The target is a PIN domain-containing protein from an unclassified Rhodococcus.

Target sequence: MIYLDSTAMAKLVVREPESSALLEWMNDRPTLPLVTSVVGRIALLRAASEESDTSAARARAFLAAVDVVALTPQIAEFAETIAAPLPADAAIHLATAYLLGPVDLTLCTYDEDLAHAAADLSIATATPSNVDSSRSDERS

Starting minibinder sequence: SREELIEEIEELMEEIREAREKIYEAKKKRKEAAGEDEEEAEEIEEELEELLFENFLLVQKLMVLIKELQQQ

Here is the predicted structure of the unmutated complex.
């Protein structure tokens, strides 16, 4: 199972340096279910609509492949107890990922504070990057 | 029907094969353009991202159809 937070999903809708690496990483794992929180869906659709009609359509096409978890009372209560100094949306992502069951779940995020807090809860994290972009010496 | 589902899966697999071919060629072009024509390398990166997203959607559709076939 791959849990995607708002920072990861944003790279699928708006082209950023890590977008191709993230898409390759996901394309290499086609059988893994994709999951996010309702707060992530809301954030993505709002940001995409502000960007363009094209980005909005892309966001909806992507989200059709993603299971969206409601903000239940159990998730909200757990998010309130997280000691790490996270913004509310990041705390909800962490709580959602934890309560889905950390076994066989990878939290995909580009938020360093969220990734650190997840590691402290023994949740596997991923931050796919473009390895080829780090090899600028090929120009010689 | 089962036969219609199989035909749909086969057509989708061909689309995925074609998309993967284009991804391979785009990656090759990107490597060749790197350090020589930065504007072209950036245009190829945009094309590559679009091809990767298209391939993602095709593969997700394929997974749904395979699951439906297995339930028949």
């Amino acid at each position: 199972m791959i849990y995607l937070d708002s920072t990861a999903m944003a790279k699928l809708v708006v082209r950023e340096p890590e977008s191709s690496a993230l898409l390759e990483w996901m394309n290499d794992r086609p059988t893994l279910p994709l999951v996010t929180s309702v707060v992530g869906r809301i954030a993505l659709l709002r940001a995409a609509s502000e960007e363009s009609d094209t980005s909005a359509a892309r966001a909806r096409a992507f989200l059709a492949a993603v299971d969206v978890v409601a903000l239940t009372p159990q998730i909200a209560e757990f998010a309130e107890t997280i000691a790490a100094p996270l913004p509310a949306d990041a705390a909800i992502h962490l709580a959602t990922a934890y309560l889905l069951g950390p076994v066989d779940l990878t939290l995909c995020t580009y938020d360093e504070d969220l990734a650190h807090a997840a590691a402290d809860l023994s949740i596997a994290t991923a931050t796919p990057s473009n390895v080829d972009s780090s090899r600028s010496d090929e120009r010689s | 029907s089962r036969e219609e589902l199989i035909e749909e899966i086969e057509e989708l697999m061909e689309e995925i094969r074609e998309a993967r071919e284009k991804i391979y060629e785009a990656k090759k072009k990107r490597k060749e353009a790197a350090g020589e024509d930065e504007e072209e390398a950036e245009e190829i990166e945009e094309e590559l991202e679009e091809l990767l997203f298209e391939n993602f959607l095709l593969v997700q559709k394929l997974m749904v159809l395979i699951k439906e076939l297995q339930q028949q």

Every structure here is predicted, and every change in binding is a computational model's judgment of that structure, not a measurement.

The E45L+L52P form of the binder is predicted to grip the target far less tightly than the starting design, our first baseline. Both positions lie in the binder's second helix, where Glu45 hydrogen-bonds to target Ser20 and Leu52 rests against target Ser20, Leu23 and Glu24. The mutant cannot be placed reliably on the target. Proline probably disrupts the helix, though the two mutations can't be judged separately.

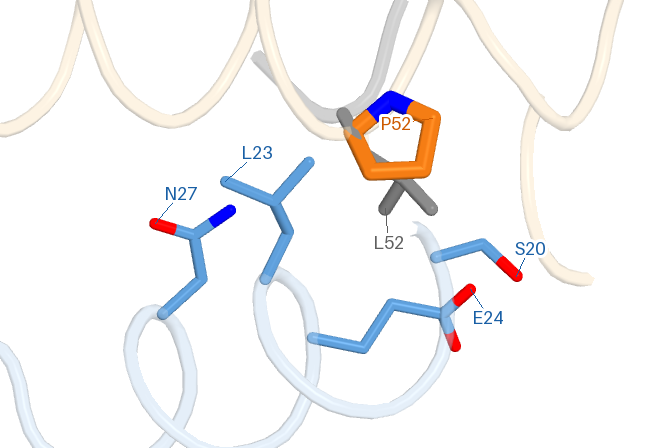
L52P beside target Ser20, Leu23, Glu24 and Asn27, with the old side chain in gray, the new one in orange and target residues in blue. Each close-up shows one of several predicted models, with close polar atoms joined by dashes; the text follows the consensus of the predictions, so the two can differ.

Incorporating E46K+F53M is expected to reduce affinity. The binder's Glu46 forms a salt bridge with target Arg15, and lysine puts a positive charge beside that arginine instead. Met53 keeps the contacts Phe53 makes with target Leu23, Arg58 and Phe62 and adds Leu12, but the binder's salt bridges to Arg58 disappear. Poorer charge pairing is a plausible cause, and losing the aromatic ring may contribute.

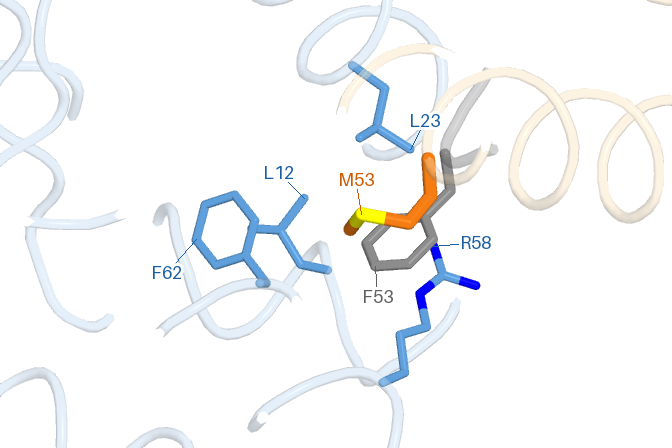
F53M with target Leu12, Leu23, Arg58 and Phe62.

Let's talk about K27N+M63V. It hurts predicted binding badly. Lys27, on the binder's first helix, forms a salt bridge with target Glu24, which the shorter, neutral asparagine only grazes. On the second helix, Met63 brushes target Pro30 and Thr31, while valine makes no consistent contact. The binder's Glu42 also loses its bridge to target Arg15, although Glu50 gains one, so the cost may have several sources.

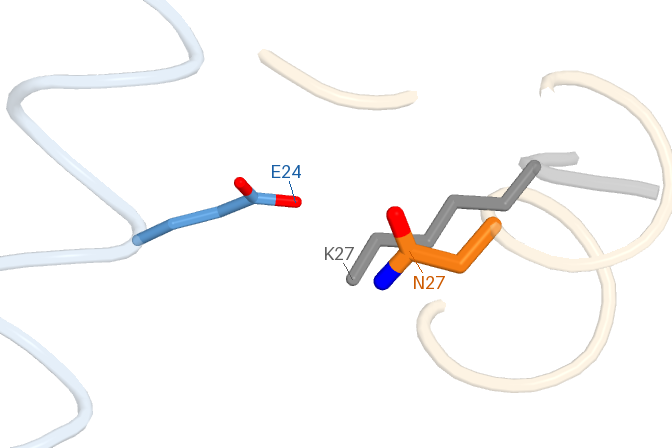
K27N next to target Glu24.

With E50D+Q60K on the binder, computed affinity increases relative to the baseline. Glu50 pairs only with target Arg58, whereas the shorter Asp50 bridges both Arg15 and Arg58. Farther along the helix, Gln60 simply leans on target Ala65. Lys60 keeps that contact, lies against target Leu34 and hydrogen-bonds to the backbone of target Pro30 and Leu32, where loop carbonyls are natural partners for its amino group. Either mutation could be responsible, and both go forward as the new baseline.

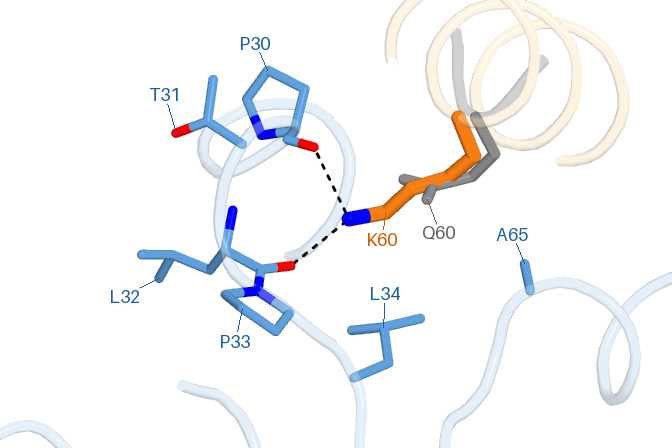
Q60K with target Pro30, Thr31, Leu32, Pro33, Leu34 and Ala65.

The E49Q+L52A form is modelled as holding the target much less tightly than this new baseline. The binder's Glu49 has a salt bridge to target Arg15, which glutamine replaces with a hydrogen bond while losing touch with target Leu23. Ala52 still reaches Leu23 but gives up leucine's contact with target Glu24, and the bridge from binder Arg30 to Glu24 goes too. Both the lost charge and the lost bulk could matter.

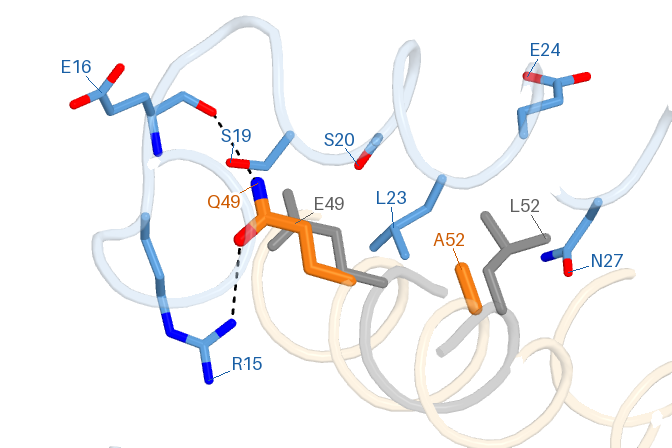
E49Q+L52A with target Arg15, Glu16, Ser19, Ser20, Leu23, Glu24 and Asn27.

Incorporating L52M leaves predicted affinity about where it is. Like leucine, methionine sits against target Leu23 and Glu24, and its backbone still hydrogen-bonds to target Asn27. It also reaches target Ser20, with no clear benefit. A flexible hydrophobic side chain of similar size seems to do the same job, and the baseline keeps Leu52.

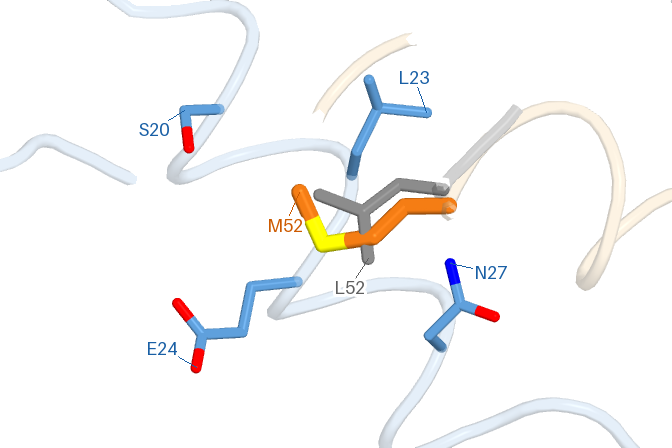
L52M with target Ser20, Leu23, Glu24 and Asn27.

Now consider E49K+F53Q. It severely weakens modelled binding, and no dependable bound arrangement emerges. In the baseline, Glu49 pairs with target Arg15 while Phe53 nestles among target Leu23, Arg58 and Phe62. This candidate reverses the charge of the first and makes the second polar, so it probably spoils an electrostatic match and a hydrophobic one together.

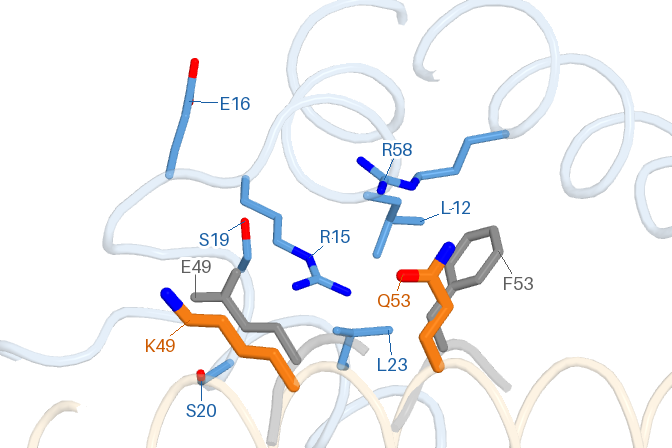
E49K+F53Q with target Leu12, Arg15, Glu16, Ser19, Ser20, Leu23 and Arg58.

With F53L+F56A on the binder, computed affinity falls far below the baseline. Leu53 retains target Leu23 but no longer reaches Arg58 or Phe62. The binder's Phe56 covers target Met26, Asn27 and Leu34, whereas alanine merely skims Asn27. Shrinking side chains on neighboring helical turns likely leaves this largely hydrophobic surface poorly covered.

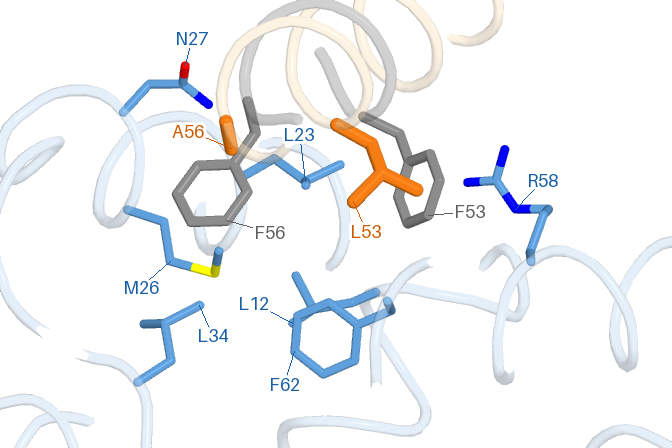
F53L+F56A with target Leu12, Leu23, Met26, Asn27, Leu34, Arg58 and Phe62.

The Y24E form is predicted to grip the target about as tightly as the baseline. Position 24 sits on the binder's first helix, and neither tyrosine nor glutamate makes lasting contact with the target. That probably explains why such a big chemical change matters so little. Tyr24 stays.

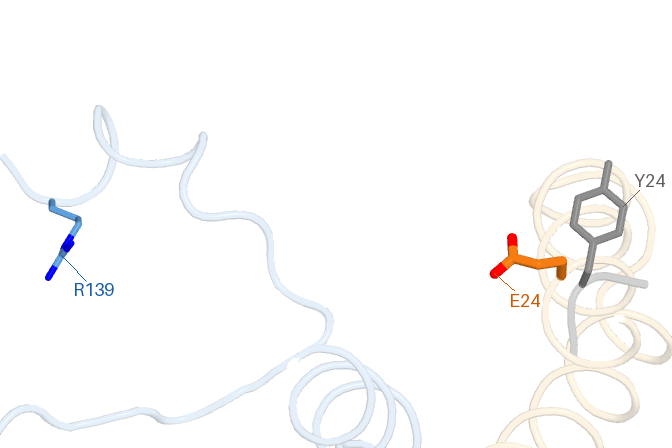
Y24E shown with target Arg139.

Incorporating D50W is expected to lower affinity. Asp50 forms salt bridges with target Arg15 and Arg58, while tryptophan has no charge to offer and only brushes Arg58. The backbone of binder Glu46 also loses its hydrogen bond to Arg15. Between these two arginines, a negative charge appears to be worth more than a large ring.

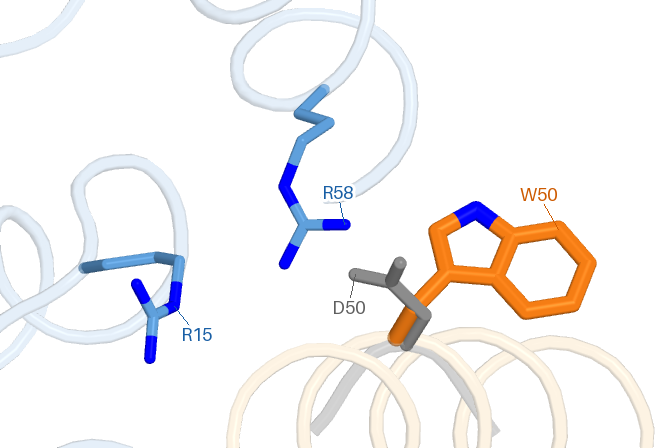
D50W with target Arg15 and Arg58.

Let's look at F53A+L57I. It hurts predicted binding. Ala53 still touches target Leu23, Arg58 and Phe62, as phenylalanine does, and Ile57 adds target Phe62 to leucine's contact with Ala61. Apart from binder Glu49 leaving target Leu23, the contacts offer little explanation. A methyl group presumably buries less surface than a ring against the same neighbors, though Ile57 may share the blame.

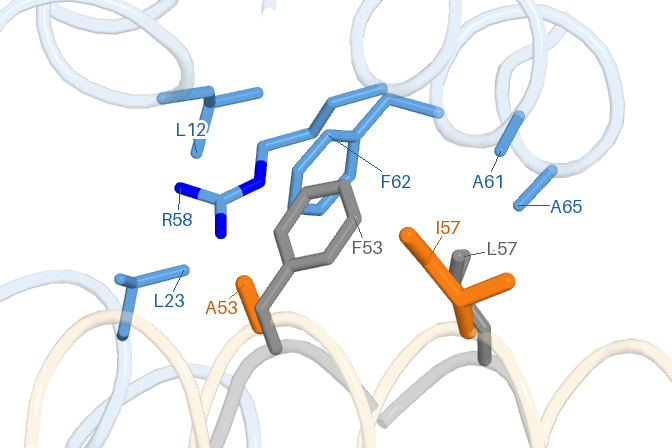
F53A+L57I with target Leu12, Leu23, Arg58, Ala61, Phe62 and Ala65.

With L52Y on the binder, modelled affinity decreases relative to the baseline. Tyrosine keeps leucine's contacts with target Leu23 and Glu24, presses against Asn27 and adds a hydrogen bond to Glu24. Meanwhile, the binder's Arg30 loses its salt bridge to that same glutamate. The bulkier side chain may be gaining its hydrogen bond at the expense of a more useful interaction.

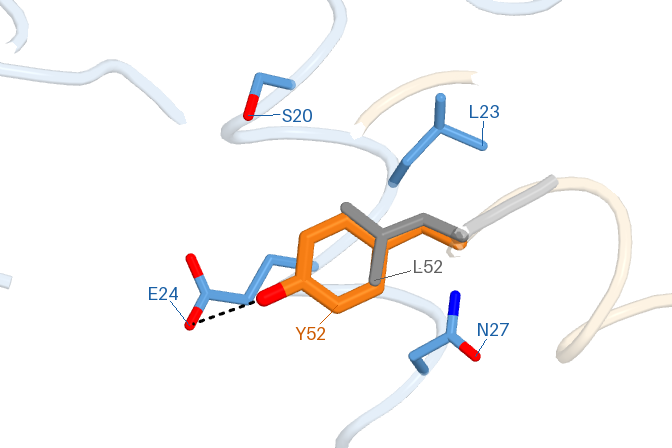
L52Y with target Ser20, Leu23, Glu24 and Asn27.

The L52A form is predicted to grip the target far less tightly. Alanine keeps target Leu23 and the backbone hydrogen bond to Asn27, but loses Glu24. The binder's Arg30 again loses its bridge to Glu24, and binder Glu49 slips off target Ser19 and Leu23. So L52A is costly even without E49Q, suggesting that a medium-sized side chain here helps seat its neighbors as well.

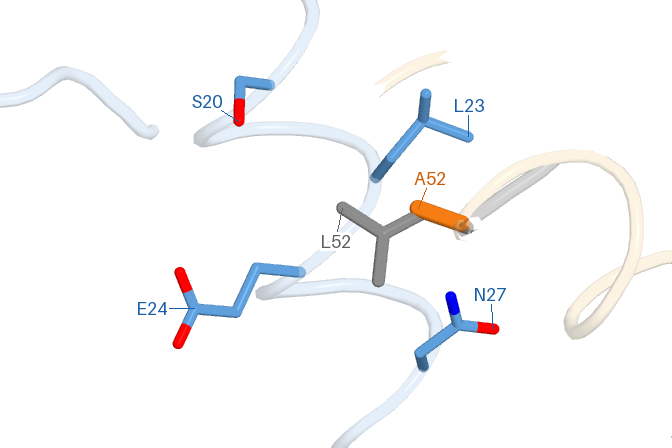
L52A with target Ser20, Leu23, Glu24 and Asn27.

Incorporating F53E+V59I is expected to cut affinity sharply. Glu53 gains a salt bridge with target Arg58 but surrenders the ring's packing against Leu23, Arg58 and Phe62. Ile59 rests on target Pro30 just as valine does. Position 53 is therefore the likelier culprit, since a salt bridge may not repay the cost of putting a charge on a hydrophobic patch.

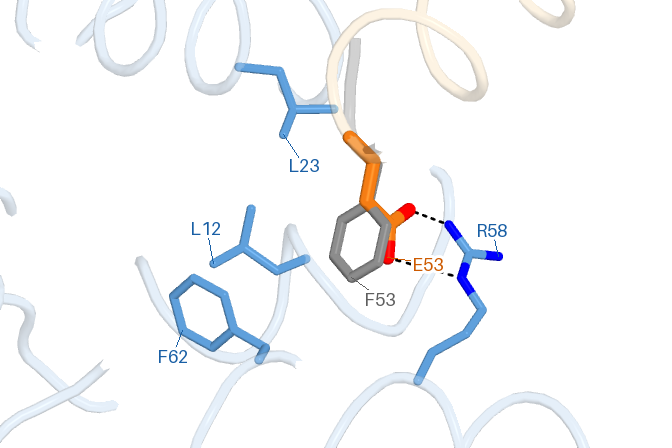
F53E with target Leu12, Leu23, Arg58 and Phe62.

Let's turn to F53Y. It greatly weakens computed binding. Tyrosine preserves phenylalanine's contacts with target Leu23, Arg58 and Phe62 and adds hydrogen bonds to the backbone of the latter two, so the contacts don't account for the drop. One possibility is that the site has little room for a hydroxyl, or that stripping water from it costs more than the new bonds return.

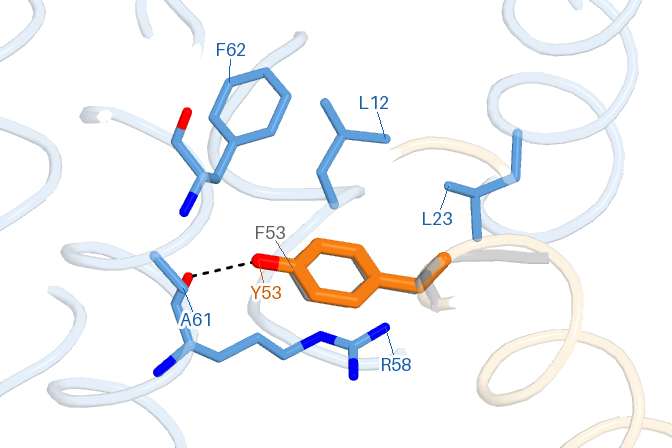
F53Y with target Leu12, Leu23, Arg58, Ala61 and Phe62.

With E45N+K60R on the binder, predicted affinity roughly matches the baseline. Asn45 loses glutamate's hydrogen bond to target Ser20. Arg60 keeps lysine's hydrogen bonds to the backbone of target Pro30 and Leu32 and adds one to that of Arg29. Either long, positive side chain seems to suit this loop, although a gain and a loss could be cancelling. Neither mutation is kept.

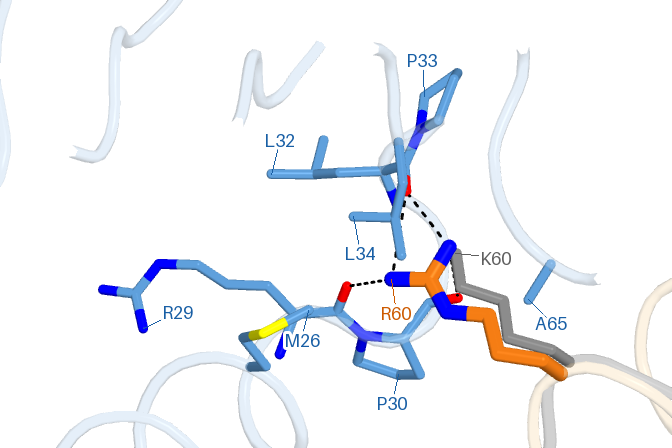
K60R with target Met26, Arg29, Pro30, Leu32, Pro33, Leu34 and Ala65.

The Y24F+F56P form is modelled as holding the target much less tightly. The binder's position 24 stays out of steady contact with either ring. Pro56 loses phenylalanine's packing against target Met26 and Leu34, along with the backbone hydrogen bond to Asn27, which it now hardly reaches. Proline is the probable cause, as it both uncovers this surface and tends to distort a helix.

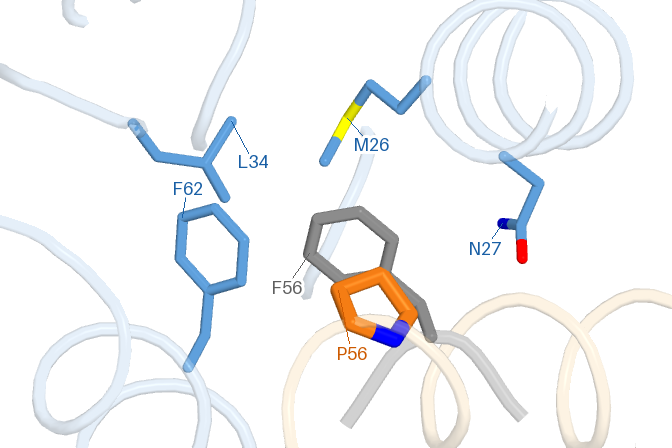
F56P with target Met26, Asn27, Leu34 and Phe62.

Incorporating F56L is predicted to boost affinity. Leucine keeps target Met26 and picks up Pro30, while letting go of Leu34 and Asn27, including the backbone hydrogen bond. The binder's Leu52 now settles against Asn27, and Glu45 against target Ser20, though close to the like-charged target Glu24. This mixed exchange doesn't fully explain the gain, but leucine may fit better beside the target's loop while retaining enough hydrophobic bulk. The mutation is kept.

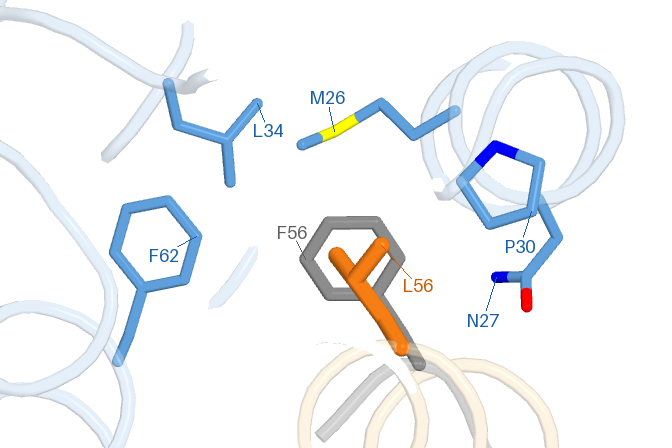
F56L with target Met26, Asn27, Pro30, Leu34 and Phe62.

The best design overall is E50D+F56L+Q60K. It is predicted to bind far better than the starting design, and its interface is modelled with confidence.

Final sequence: SREELIEEIEELMEEIREAREKIYEAKKKRKEAAGEDEEEAEEIEEELEDLLFENLLLVKKLMVLIKELQQQ

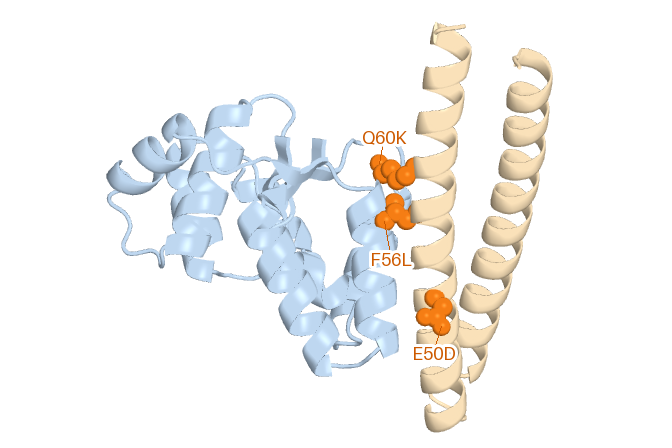
The final complex, with the target in pale blue, the binder in pale orange and the side chains that differ from the start as orange spheres.

For this target, the predictions favor a binder helix with a closely fitted hydrophobic center at positions 52, 53 and 56. Position 52 does best with leucine or methionine against target Leu23 and Glu24, with alanine apparently too small and tyrosine too bulky. Position 53 prefers phenylalanine against target Leu23, Arg58 and Phe62. Every candidate that replaces it fares worse, although only tyrosine is tested alone. At position 56, leucine against target Met26 and Pro30 beats phenylalanine.

Around that center, the predictions favor complementary charges and hydrogen bonds. Acidic binder residues at 49 and 50 meet target Arg15, with Asp50 also reaching Arg58, while binder Lys27 and Arg30 pair with target Glu24. Lysine or arginine at binder position 60 can bond to the target's loop backbone at Pro30 and Leu32. The things to avoid are proline in the binding helix, alanine or polar groups in the hydrophobic center, positive charges facing target Arg15, and mutations that give up the salt bridges to target Glu24.